An antibody Fv against a DUF1844 domain-containing protein

A single tyrosine stood out in the site, a large aromatic side chain on a helix it shared with threonines, methionines and acidic residues. The target was a DUF1844 domain-containing protein from a Planctomycetota bacterium, possibly just one domain of it. Every structure and every effect on binding described here came from computer prediction, and none was measured.

Target sequence: MSDTVPPATFLNFLSGLASQALMQFGEIPSPITGERAVNPAYARYTVQLLEVLAQKTAGNRSPEEETYLMAMLTDLRSRLELLPPAERP

Starting design: VH: QVQLQQSGPELVKPGASVKISCKASGYTFTKYFMSWVKQRPGEGPEWIGRIFPKNGSTSSTGKFKDKATLTADKSSNTAYIHLSSLTSEDSAVYFCARDSIFSGLDYWGQGTTLTVSS VL: DIQMTQSPASLSASVGEAVTITCRLSENVGNWVAWYQQKQGKSPQLLVYRAFILKEGVPSRFSGSGSGTQFSLKINSLQPEDFGTYYCQHYNNEHLTFGGGTKLEIK

HC and LC mark the binder's heavy and light chains, each numbered sequentially, and residues without either label belong to the target. That tyrosine was Y68. The HC loops lay mainly along its helix, while the LC loops reached across to the helix carrying S15 and the loop carrying I28.

Mutant 1. LC I53V came out ahead of the starting design in the prediction and became the running best. This CDR-L2 residue rested against I28 both before and after the change. Valine is one carbon smaller and may have fitted more comfortably, but the contacts alone did not explain the gain.

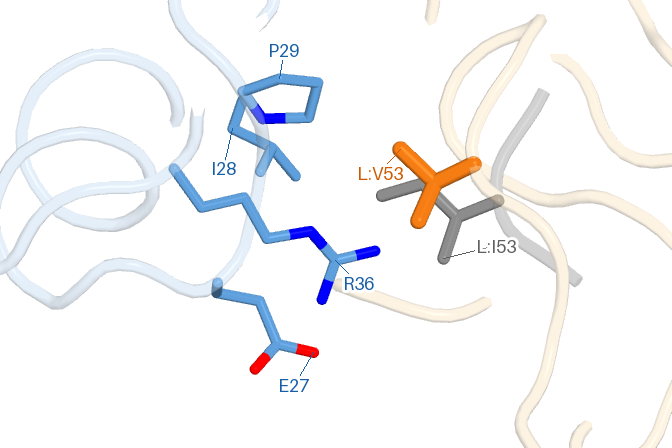
LC I53V near E27, I28, P29 and R36, with the old side chain gray, the new one orange and target residues blue. In every panel, a dashed line is a polar contact in that particular model; the discussion ignores those that don't recur across predictions.

Mutant 2. LC W32H scored below the running best. The CDR-L1 tryptophan had covered S15, A18, S19 and L22, whereas histidine only hydrogen-bonded to S15. LC N92 and LC N93 also lost hydrogen bonds, and some new packing appeared elsewhere. The smaller, more polar ring was probably a poor substitute for a broad surface against this helix.

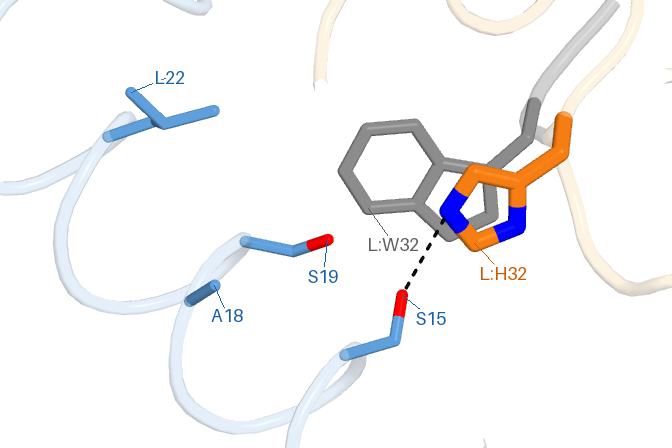
LC W32H with S15, A18, S19 and L22.

Mutant 3. LC F52W scored about level with the running best and was not kept. The CDR-L2 phenylalanine had leaned on P29, and tryptophan leaned on P31 instead. Aromatic rings pack well against proline, so this looked like an even trade.

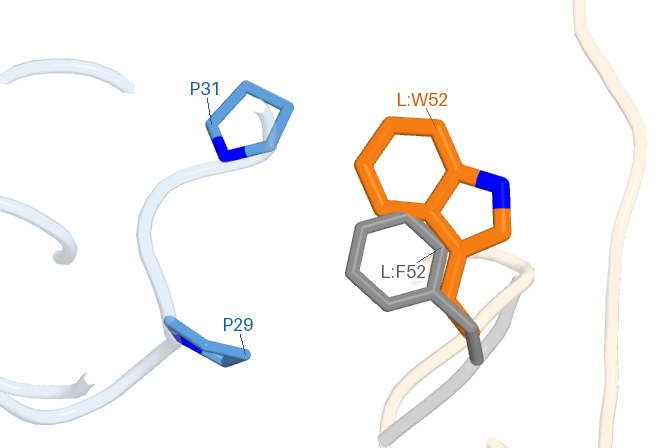
LC F52W with P29 and P31.

Mutant 4. HC K54E made no real difference in the prediction, and lysine stayed. In CDR-H2, a hydrogen bond to T74 gave way to packing against M70. Since the charge could be reversed so freely, it apparently mattered little here.

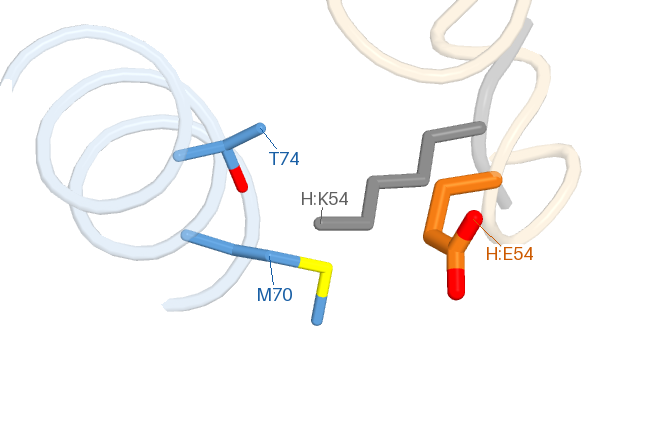
HC K54E with M70 and T74.

Mutant 5. HC S57Y scored above the running best and replaced it. This CDR-H2 serine had touched only T67, with a hydrogen bond, but tyrosine spread over P63, E64 and T67. Nearby, HC N55 picked up a hydrogen bond to T67, HC K54 exchanged its bond to T74 for contact with M70, and HC F102 reached M72. The wider coverage by the ring was the likely benefit.

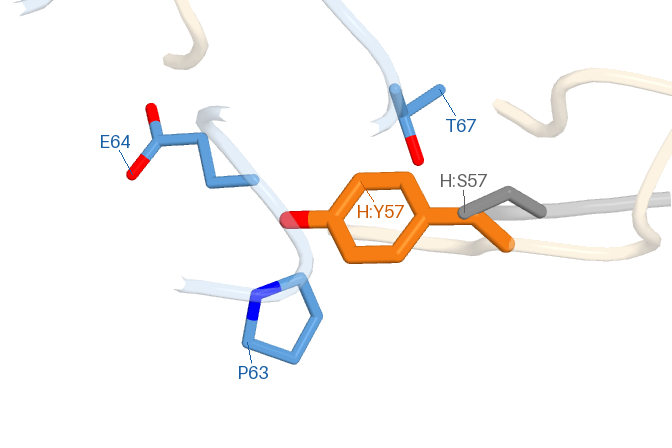
HC S57Y with P63, E64 and T67.

Mutant 6. HC K31D, HC F52Y and LC N92L together came out ahead in the prediction, and all were carried forward. HC position 31, in CDR-H1, still touched T74, and the ring at HC position 52 still lay over T67, M70 and A71. In CDR-L3, leucine gave up asparagine's hydrogen bonds to N12 and S15 and only grazed those residues. The contacts offered no clear reason for the gain, and no single change could be credited.

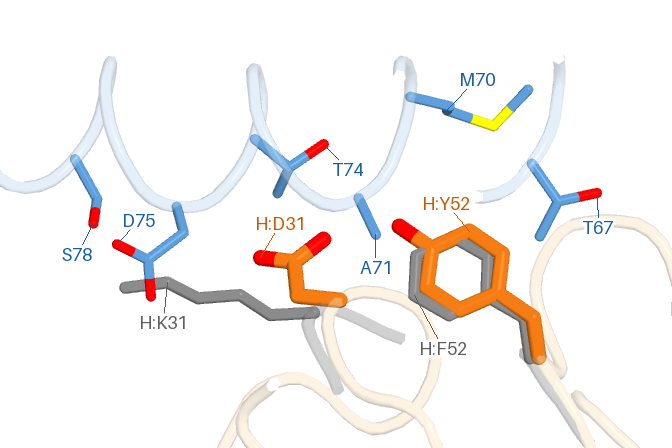
HC F52Y and HC K31D with T67, M70, A71, T74, D75 and S78.

Mutant 7. HC N55D, LC V53I and LC E94D together scored far below the running best. HC D55 kept the hydrogen bond to T67, and LC D94, like the glutamate before it, sat against the similarly charged E64. The restored LC I53 only brushed E27 and I28. Meanwhile LC Y49 lost its hold on E27, and HC F33 lost A71. Extra negative charge near an acidic stretch of helix may have hurt, as may undoing the first change, but these effects could not be separated.

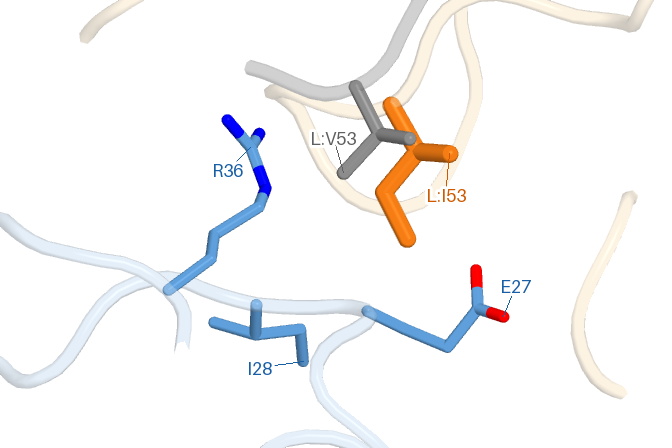
LC V53I with E27, I28 and R36.

Mutant 8. With HC K54F, HC Y57Q and HC I101Y, the design came out far behind in the prediction. The original residues had covered much of the helix from P63 to M72, but the mutant could not be placed reliably on the target, so its contacts were unknown. Losing the ring at HC position 57, or crowding a tyrosine into the isoleucine's place in CDR-H3, were both possible causes.

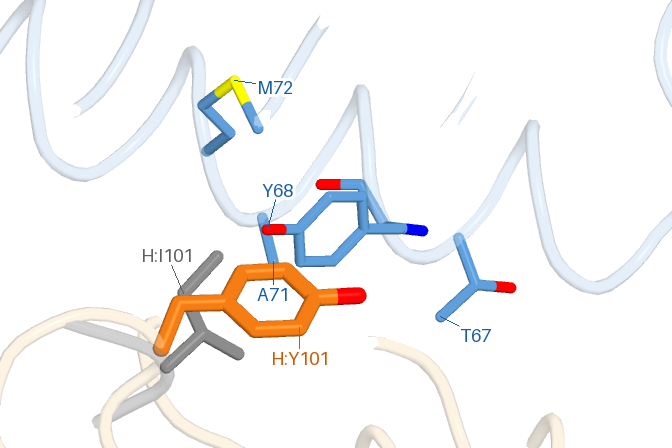
HC I101Y with T67, Y68, A71 and M72.

Mutant 9. HC I101P scored below the running best. Isoleucine had nestled against Y68, A71 and M72, and proline no longer reached M72. Its shorter reach probably left this hydrophobic patch underfilled, and its rigid backbone may also have constrained CDR-H3.

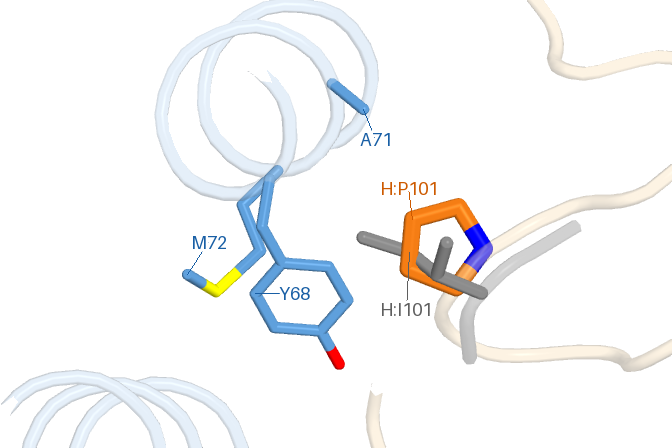
HC I101P with Y68, A71 and M72.

Mutant 10. LC E94L came out roughly even in the prediction and was set aside. Leucine removed the like-charge pairing with E64, kept touching that residue and added contact with Y68. Favorable as this looked, it brought no clear gain, which suggested that the repulsion had cost little.

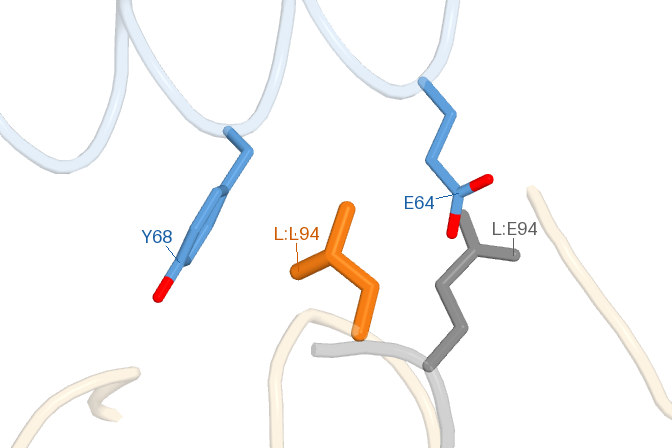
LC E94L with E64 and Y68.

Mutant 11. HC K54R scored much the same as the running best, so lysine stayed again. Arginine kept the contact with M70 and added a hydrogen bond to T74. As with glutamate, the position seemed indifferent to which long, charged side chain it carried.

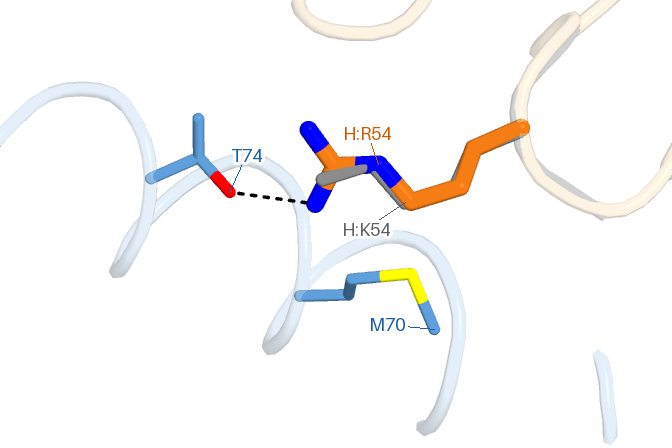
HC K54R with M70 and T74.

Mutant 12. The combination of HC N55S, HC S103A and LC R50L came out behind in the prediction. HC S55 lost the hydrogen bond to T67, and LC L50 lost the one to S19 while still resting on I28. HC position 103 went from skimming E27 and R79 to having no consistent contact, and LC N28 gained P6. The missing hydrogen bonds were a plausible cause, though neither was tested alone.

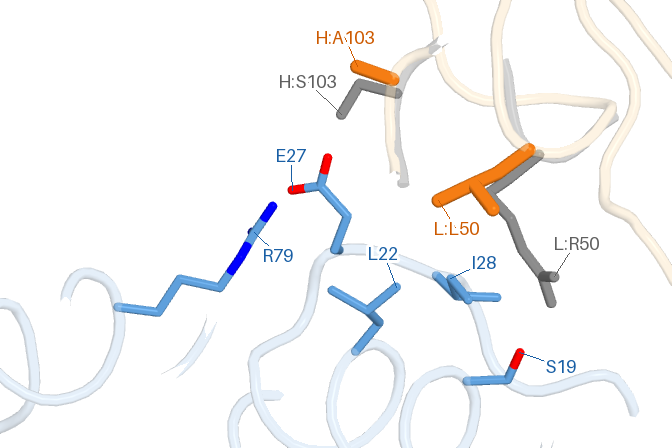
LC R50L and HC S103A with S19, L22, E27, I28 and R79.

Mutant 13. HC S100I, LC F52Y and LC L92I together scored below the running best. HC position 100 remained at the fringe of D75, and LC I92 only grazed N12. LC Y52 left P29 for a faint contact with P31, and LC V53 came away from I28. A looser grip on that target loop may have accounted for the drop, but no one change could be blamed.

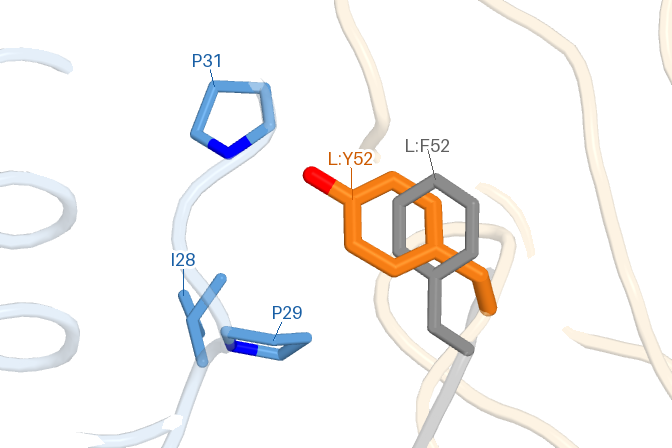
LC F52Y with I28, P29 and P31.

Mutant 14. HC Y57D came out behind in the prediction. Aspartate hydrogen-bonded to T67, much as the original serine had, but gave up tyrosine's contacts with P63 and E64. It also brought negative charge toward E64. Both small polar residues had now trailed tyrosine, suggesting that coverage counted for more here than a hydrogen bond.

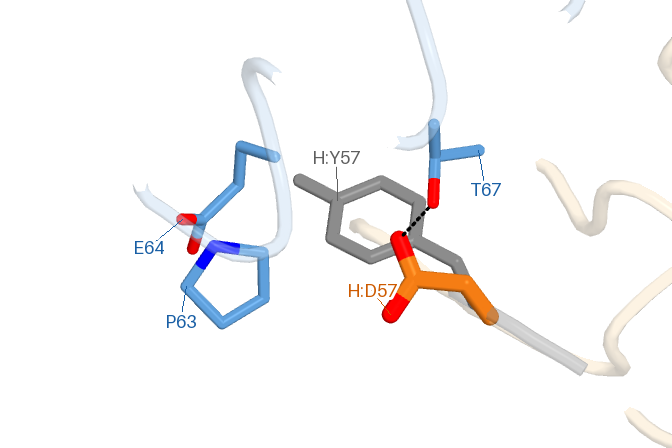
HC Y57D with P63, E64 and T67.

Mutant 15. HC R50W scored on a par with the running best and was not adopted. Like this CDR-H2 arginine, tryptophan both packed against Y68 and hydrogen-bonded to it, and it also touched T67. LC E94 drew away from E64, while LC N28 and LC W32 gained some packing. Either large hydrogen-bond donor appeared to serve Y68.

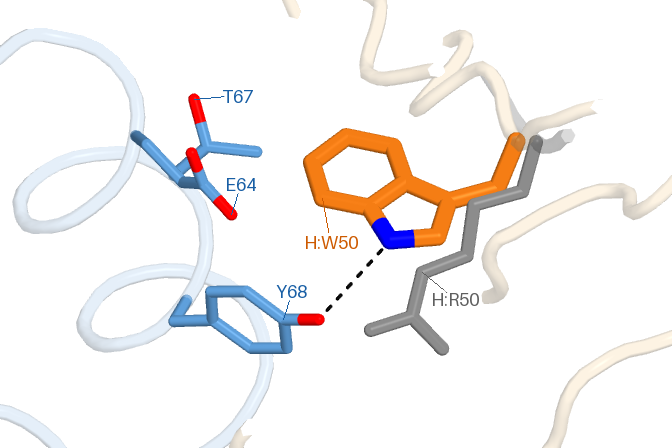
HC R50W with E64, T67 and Y68.

The best design overall was mutant 6, carrying HC K31D, HC F52Y, HC S57Y, LC I53V and LC N92L. It scored far above the starting design, with a confidently predicted interface.

Final design: VH: QVQLQQSGPELVKPGASVKISCKASGYTFTDYFMSWVKQRPGEGPEWIGRIYPKNGYTSSTGKFKDKATLTADKSSNTAYIHLSSLTSEDSAVYFCARDSIFSGLDYWGQGTTLTVSS VL: DIQMTQSPASLSASVGEAVTITCRLSENVGNWVAWYQQKQGKSPQLLVYRAFVLKEGVPSRFSGSGSGTQFSLKINSLQPEDFGTYYCQHYLNEHLTFGGGTKLEIK

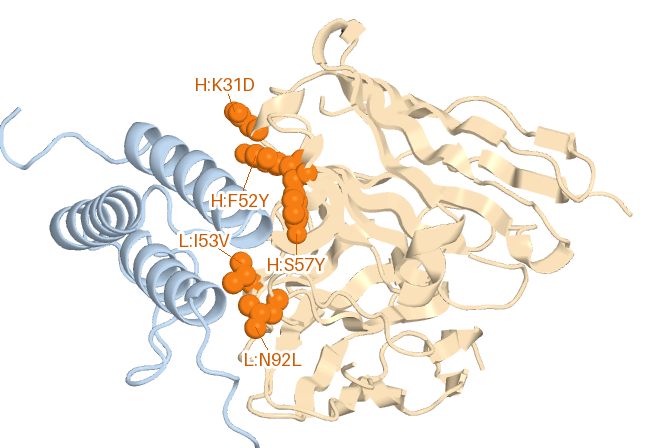
The whole final complex, with the target pale blue, the binder pale orange and side chains that differ from the start as orange spheres.

So what did this target want? The predictions favored broad coverage of the Y68 helix: tyrosine at HC position 57 over P63, E64 and T67, isoleucine at HC position 101 reaching M72, and a large hydrogen-bond donor at HC position 50. Aromatic rings at HC positions 33, 52 and 102 completed that surface, although nothing but a ring was tried there. On the light chain, the predictions favored tryptophan at LC position 32, valine at LC position 53 against I28, and phenylalanine or tryptophan at LC position 52 beside the prolines. The hydrogen bonds from HC N55 to T67, LC R50 to S19 and LC Y49 to E27 seemed worth preserving, on weaker evidence.

HC position 54 tolerated either charge, and LC position 94 accepted leucine as readily as glutamate. The predictions argued against small polar residues at HC position 57, proline at HC position 101 and histidine at LC position 32. More tentatively, they disfavored adding acidic side chains to CDR-H2 where it faced E64 and T67.